Designing a minibinder against cyclic pyranopterin monophosphate synthase

The target, cyclic pyranopterin monophosphate synthase: MSKLTHVNHQGEANMVDVSSKDSTTRSAKAMAKILMKSATLQKIKDNDFKKGDVLSVARIAGIMAAKQTHHLIPMCHSLNLSKVSVDFEFIENGVQITTFAKLNAQTGVEMEALTAASIAALTIYDMCKAVDRFMQITDVQLLEKQGGKSGQWSNDTQHSRQTSKDHD

The starting binder, 79 residues long: MKKDKGMFRALLTVVRGLRKGELTVDDVIDVVEFLMGGYDDKEDLEQLLEMAEEFKESGDDEKIEEIFEFVRERIKEAQ

In silico complex, binder last:
């Protein structure tokens, strides 16, 4: 008989035999944007920062953040993520960050993807702040979630709704 | 500073994470492959990728130290 143990059940550590037959593939995709002066963006494109390649360092930071989300978000448990990716796209006024996290587990990974995007954005901020003091991190949001009983769903960007006002 | 110095400093960060157990060798491979898309001279990155694959197959922790020393030497040469 397998026993599922929740953090909020007891204060004691118990030996738990959790059957992996209930695990499913879980994945999530998230984004963030960091907006900046055109000169700053050009310096990133030109790899012209003394501390190193801005996007490579931000990629590393995002990957590490996804794996350490349980240290930052109290209700998240430690997960052995099977895949974490952090990808960048230059947009007119900055950099768009897209993150993906995946594992086989009984819980979703949307917080890991969101944390990765957020920390990658903060890392870009940190590396570029000497030349651009007022960059703005915006549009931190979940794009896509897959797995569990909910199945798959996706979220379009907010710019795709430029004329409508919607609630609920 | 526009040569390989930035690349190898980023790699040093990854390899330190690997030594600490905070990152996996697959994370190292992902970063190396990303960097290969952004640099013309790929020989060092290809060598590092091979070293990472050998560690992945063997599980021999001494390979982690070899990877660290490889990156460290490249940073010294870029100075």
């Amino acid at each position: 008989m397998s026993k599922l143990t929740h953090v909020n059940h007891q204060g004691e550590a118990n030996m738990v035999d959790v059957s992996s037959k209930d695990s499913t593939t879980r994945s999530a995709k998230a984004m963030a944007k960091i907006l900046m002066k055109s000169a700053t963006l050009q310096k990133i494109k030109d790899n012209d920062f003394k501390k190193g390649d801005v996007l490579s360092v931000a990629r590393i930071a995002g990957i590490m953040a996804a794996k350490q989300t349980h240290h930052l978000i109290p209700m998240c448990h430690s997960l052995n993520l099977s895949k974490v990716s952090v990808d960048f796209e230059f947009i007119e006024n900055g950099v768009q960050i897209t993150t993906f996290a995946k594992l086989n587990a009984q819980t979703g990974v949307e917080m890991e993807a969101l944390t990765a995007a957020s920390i990658a954005a903060l890392t870009i901020y940190d590396m570029c702040k000497a030349v651009d003091r007022f960059m703005q991190i915006t549009d931190v949001q979940l794009l896509e979630k897959q797995g569990g009983k909910s199945g798959q769903w996706s979220n379009d960007t907010q710019h795709s709704r430029q004329t409508s006002k919607d609630h609920d | 500073m526009k040569k390989d110095k930035g690349m190898f400093r980023a790699l040093l960060t990854v390899v330190r994470g690997l030594r600490k157990g905070e990152l996996t060798v697959d994370d190292v491979i992902d970063v190396v492959e990303f960097l290969m898309g952004g640099y013309d001279d790929k020989e060092d990155l290809e060598q590092l990728l091979e070293m990472a694959e050998e560690f992945k197959e063997s599980g021999d922790d001494e390979k982690i130290e070899e990877i660290f020393e490889f990156v460290r030497e490249r940073i010294k040469e870029a100075q």

The target site includes helical residues I44, L55, S56, V57, R59, I60, I63, M64 and K67, strand residues F88 and F90, and loop residues N47 and F49 through D53. All structures and binding effects described here come from computation, and none is a laboratory measurement.

Each mutant is made from and compared with the template, the best design so far. Substitutions are always in the binder, and target residues are marked as such. The first template is the starting binder, which the model cannot place on the target with confidence.

What does R9K/L23Y/D27F/F34Y do?

Result: The mutant is less likely to bind, by the model. It exchanges one positive residue for another in helix 1 and puts new aromatic side chains in a loop and helix 2. Neither design has a reliable placement, so contacts cannot explain the decline. The template stays.

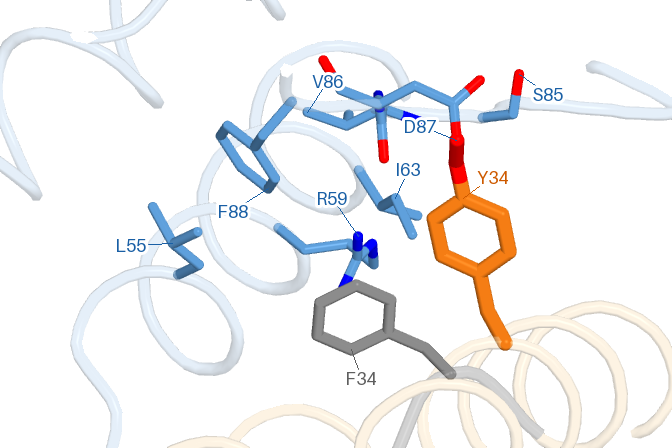
F34Y near target L55, R59, I63 and F88, with the old side chain gray, the new one orange and target residues blue. Each close-up shows one of several predicted models, with close polar atoms joined by dashes; only those that persist from model to model count as bonds in the text.

How does E22A/Y39H fare?

Result: The modelled interaction is essentially unchanged. Both substitutions lie in loops, one removing a negative charge and the other exchanging rings. The binder's position remains uncertain, and neither is kept.

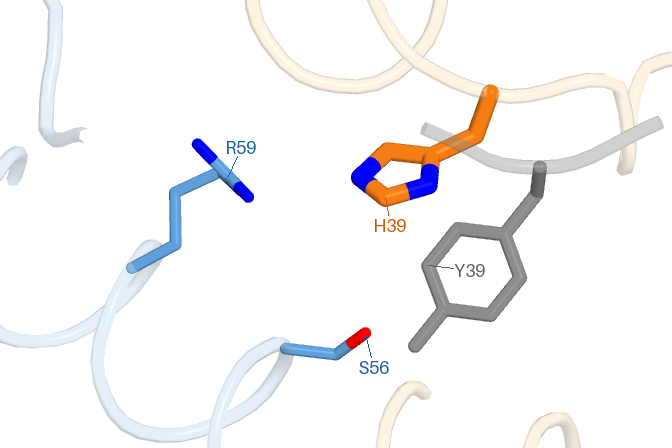
Y39H near target S56 and R59, with the old binder laid onto the new pose.

What happens with G6A/A10S?

Result: The modelled interaction gets stronger, and this mutant becomes the template. The binder now takes a definite position. In helix 1, A6 rests against target G52 and forms a backbone-to-backbone hydrogen bond with target D53. S10 hydrogen-bonds to target S56 and to the backbone of target D53. Alanine may steady the helix while serine supplies a small polar anchor, but their contributions cannot be separated.

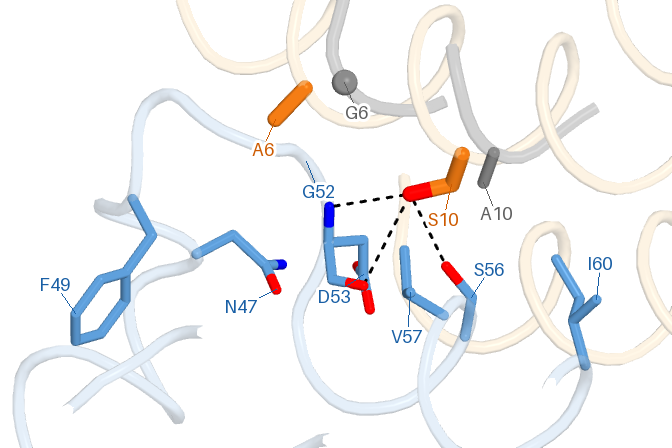
G6A and A10S near target G52, D53 and S56.

What is the effect of L23F/F34W?

Result: By the model, binding becomes less likely. In the template, loop residue L23 lies against target M64, and F34 in helix 2 nestles among target L55, S56, R59 and F88. With both enlarged, the binder has no dependable placement, perhaps because one or both spots lack room. The pair is dropped.

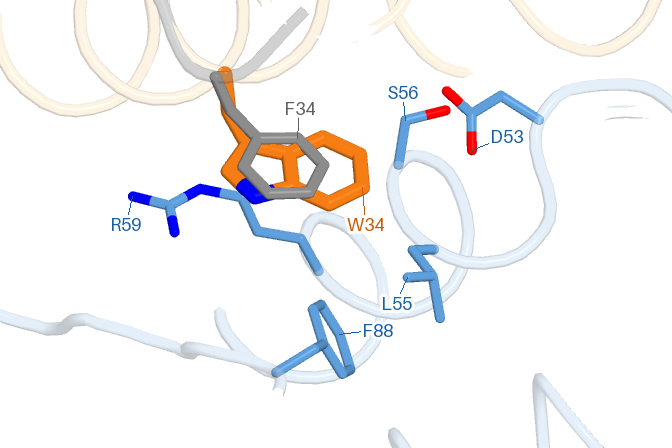
F34W near target L55, S56, R59 and F88.

How does E22M/L23V compare?

Result: The modelled interaction weakens, so the template stays. In the template's loop, E22 only grazes target M64 and K67, while L23 sits against target M64. The mutant cannot be placed reliably. Valine may be too short to reach that methionine, though the change at 22 could also matter.

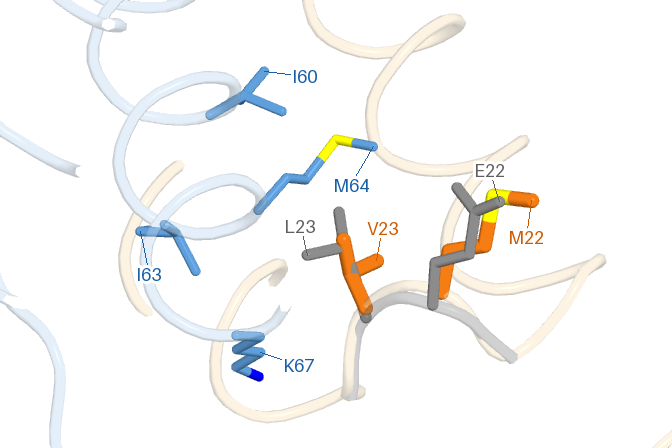
E22M and L23V laid onto the template's pose, near target I60, I63, M64 and K67.

What follows from K3R/L23M/D27S/Y39W?

Result: This mutant is much less likely to bind, by the model, and is set aside. In the template, K3 brushes target D46 and N47, L23 meets target M64, D27 in helix 2 forms a salt bridge with target K67, and loop residue Y39 hydrogen-bonds to target D53. The mutant has no clear position. Losing the charge at 27 and the hydroxyl at 39 could contribute, but four simultaneous changes leave the cause open.

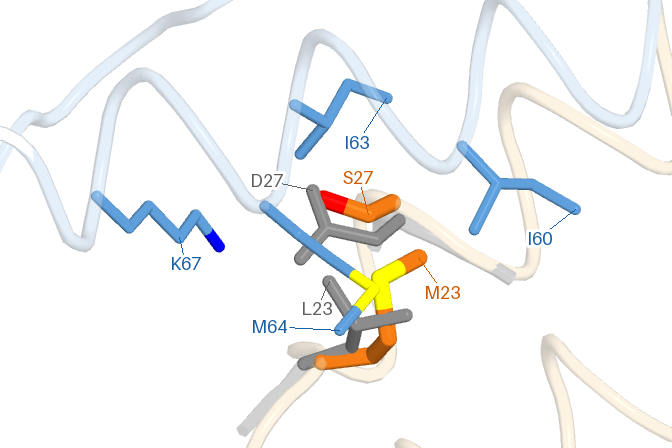
L23M and D27S laid onto the template's pose, near target M64 and K67.

What does G38R do?

Result: The modelled interaction gets much stronger. G38, in helix 2, makes no lasting contact with the target. Arginine there forms a salt bridge with target D53, hydrogen-bonds to target N47 and lies against target L55. This lone substitution earns the credit, probably because its long stem and positive tip suit a patch that is both hydrophobic and acidic. R38 is carried forward.

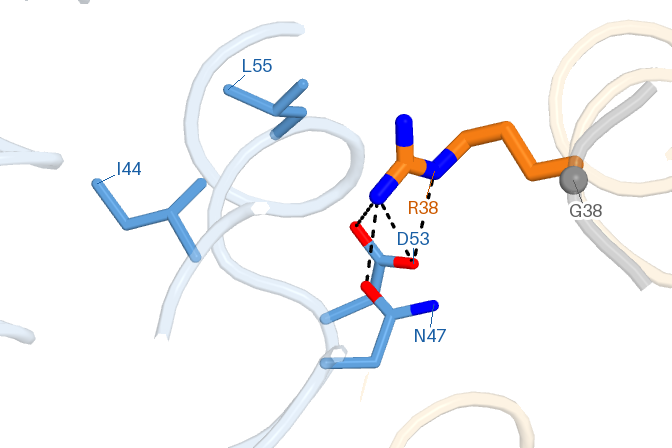
G38R near target I44, N47, D53 and L55.

How does K5L/Y39F fare?

Result: The mutant is more likely to bind, by the model, and becomes the template. Position 5 in helix 1 has no stable target contact before or after. Y39 hydrogen-bonds to target N47 and D53, whereas F39 simply packs against them. Elsewhere, R38 gains a hydrogen bond to the backbone of target I44, and S10 loses its bond to target S56. The tyrosine hydroxyl appears dispensable with R38 present, although either substitution could supply the gain.

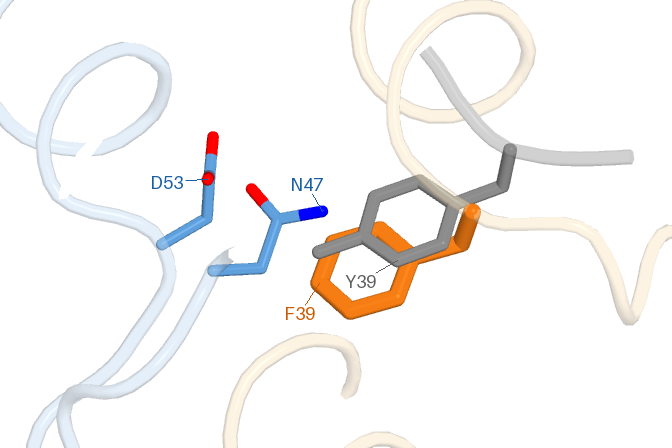
Y39F beside target N47 and D53.

What happens with K2T/V28A?

Result: Binding is about as likely as before, by the model. In a loop, T2 just reaches target K50, where K2 has no regular partner. Position 28 in helix 2 has none as either valine or alanine. E22 settles against target M64, with no evident net benefit. The template is retained.

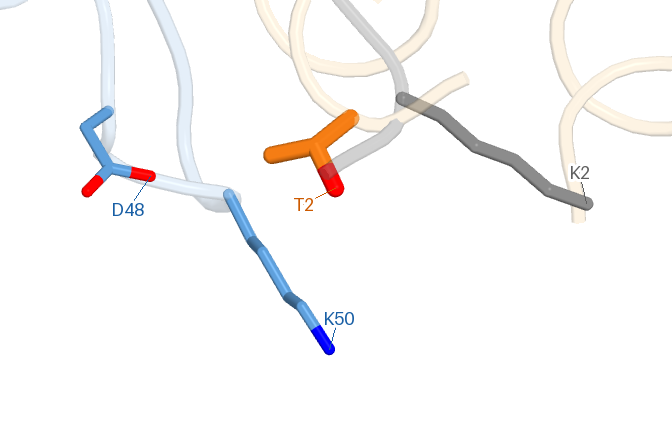
K2T near target D48 and K50.

What is the effect of S10T/V14N/E22R/L23K?

Result: The modelled interaction becomes far weaker, and nothing is kept. In the template, S10 bonds to the backbone of target D53, V14 in helix 1 touches target I60, L23 meets target M64, and E22 skims target M64, K67 and Q68. The mutant loses any trustworthy placement. Polar residues at 14 and 23 plausibly suit their hydrophobic partners poorly, and the new positive charges may repel target K67, but no single cause is isolated.

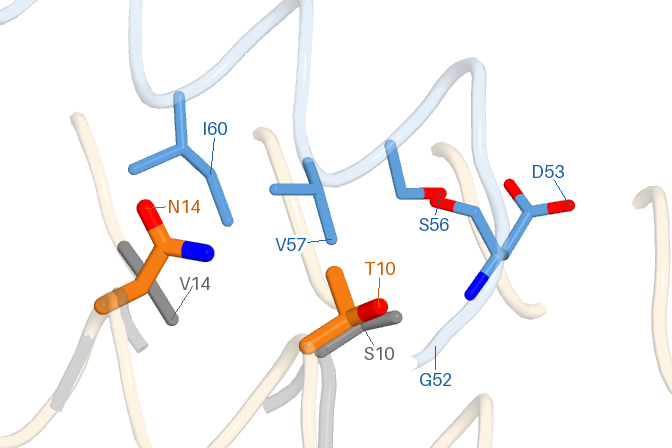
S10T and V14N laid onto the template's pose, near target D53, S56 and I60.

How does E22Q/F34W compare?

Result: By the model, the mutant is far less likely to bind. Q22 lies against target M64, which E22 only grazes. W34 keeps the contacts of F34 with target L55, S56, R59 and F88 and adds a hydrogen bond to target S56, while neighboring L35 loses its contact with that serine. These contacts hardly explain so large a drop, though both mutants carrying W34 do worse, suggesting that its bulk fits poorly. The template stands.

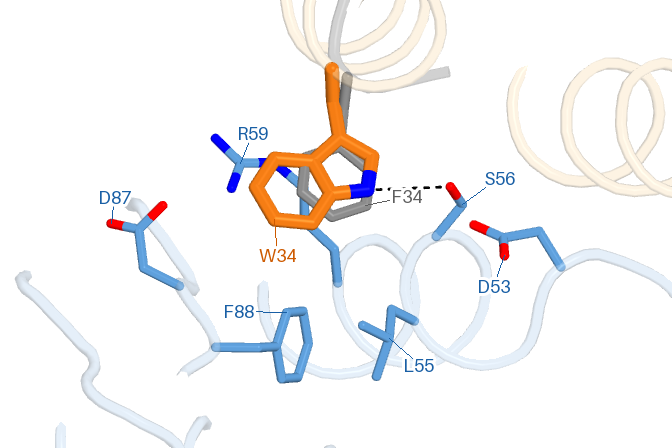
F34W among target L55, S56, R59 and F88.

What follows from R9V/F34L?

Result: The modelled interaction weakens sharply, and the pair is discarded. R9 in helix 1 hydrogen-bonds to the backbone of target K50 and lies along target K51; V9 touches target G52 instead. L34 retains target L55, S56 and R59 but loses target F88. A new backbone hydrogen bond from D30 to target R59 and a contact between L35 and target D53 do not compensate. The loss may reflect arginine's reach, the aromatic pairing, or both.

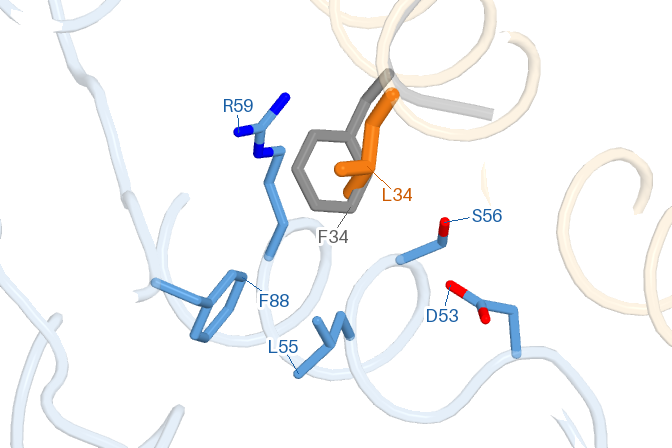
F34L near target L55, S56, R59 and F88.

What does T13L/G17K/E22Y/V32T do?

Result: Binding becomes more likely, by the model, and all four substitutions enter the template. In helix 1, L13 spans target V57 and I60, where T13 meets only the latter, and K17 reaches target M64, which G17 does not. Y22 merely brushes target K67, remaining peripheral like E22, and position 32 in helix 2 still has no consistent contact. Wider coverage of the target's hydrophobic helix face is a plausible reason for the gain.

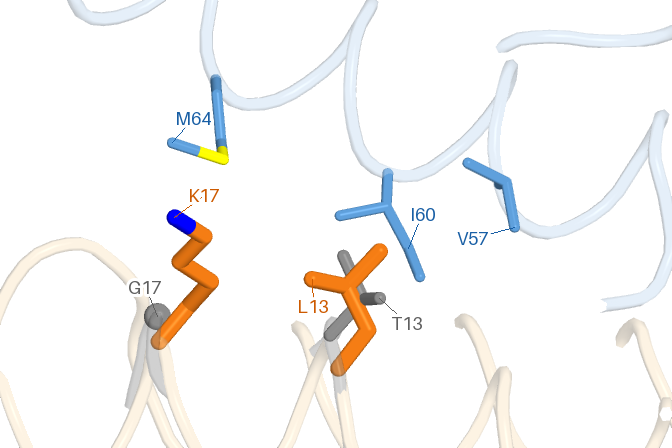
T13L and G17K near target V57, I60 and M64.

How does R38I/F39M fare?

Result: The mutant is much less likely to bind, by the model. In the template, R38 hydrogen-bonds to target N47, pairs with the charge of target D53 and touches target L55, while F39 leans on target N47 and D53. With both replaced, the binder's position becomes uncertain. Isoleucine cannot supply arginine's polar bonds, which probably matters, though losing the ring may add to the cost. Neither change is adopted.

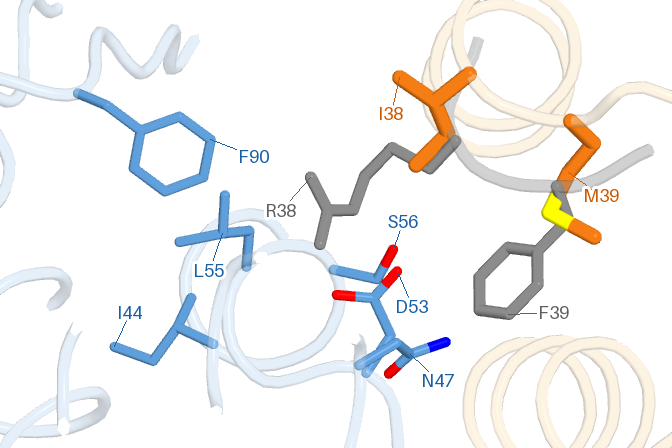
R38I and F39M near target I44, N47, D53 and L55.

What happens with R38T?

Result: The modelled interaction gets much weaker. Threonine holds none of arginine's contacts with target N47, D53 and L55. This single substitution confirms the importance of position 38 in the model and suggests that polarity is not enough without length and positive charge. R38 stays.

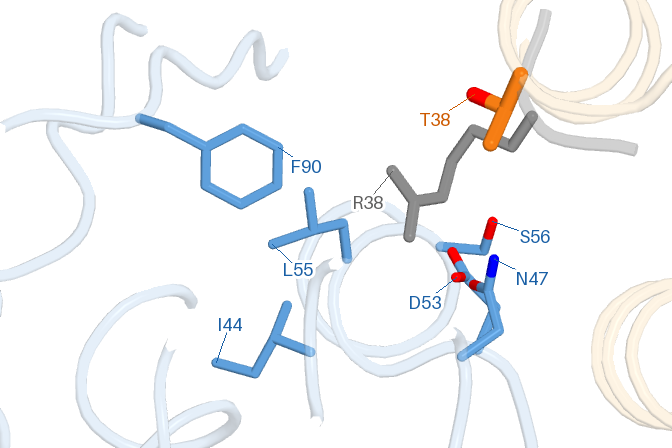
R38T near target I44, N47, D53 and L55.

What is the effect of L13F/L35V?

Result: By the model, this mutant is less likely to bind. F13 keeps the contact of L13 with target V57 but loses target I60. In helix 2, L35 rests on target S56, which the shorter V35 scarcely reaches. Leucine's shape seems to fit better at one or both positions, and the template is unchanged.

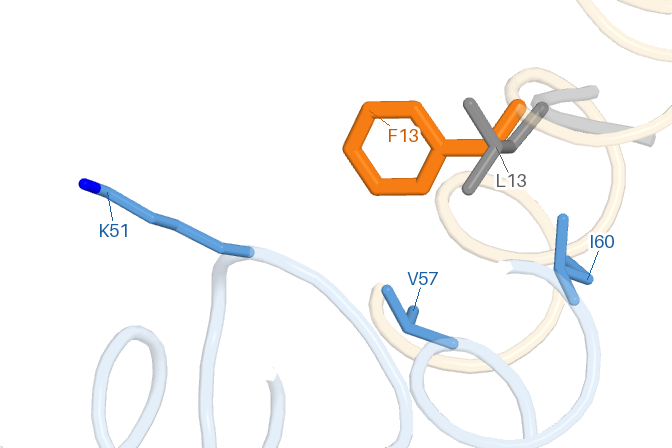
L13F near target K51, V57 and I60.

The best design overall carries K5L/G6A/A10S/T13L/G17K/E22Y/V32T/G38R/Y39F. It has a confidently predicted interface and is far more likely to bind, by the model, than the starting binder.

Its sequence: MKKDLAMFRSLLLVVRKLRKGYLTVDDVIDVTEFLMGRFDDKEDLEQLLEMAEEFKESGDDEKIEEIFEFVRERIKEAQ

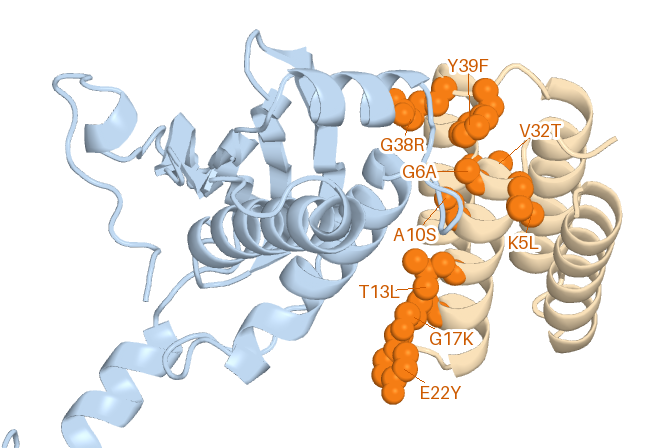
The whole final complex, with the target pale blue, the binder pale orange and side chains that differ from the start as orange spheres.

What does this target want from a binder? The predictions favor, most clearly, arginine at 38, reaching target N47, D53 and L55, with phenylalanine beside it at 39. Along helix 2, the favored design sets F34 against target L55, S56, R59 and F88, L35 against target S56, and V31 against target I60. Acidic D27 and D30 form salt bridges with target K67 and R59, respectively, although positions 30 and 31 are never varied.

On helix 1, the predictions favor small residues, alanine at 6 and serine at 10, next to target G52 and D53, and arginine at 9 to reach the backbone of target K50. The hydrophobic stretch of target V57, I60 and M64 is met by L13, V14, K17 with its long carbon stem, and loop residue L23.

The predictions argue against short or uncharged replacements at 38. With less certainty, because these substitutions come in groups, they also disfavor tryptophan or leucine at 34, phenylalanine at 13, valine at 9 or 35, polar residues at 14 and 23, and loss of the negative charge at 27.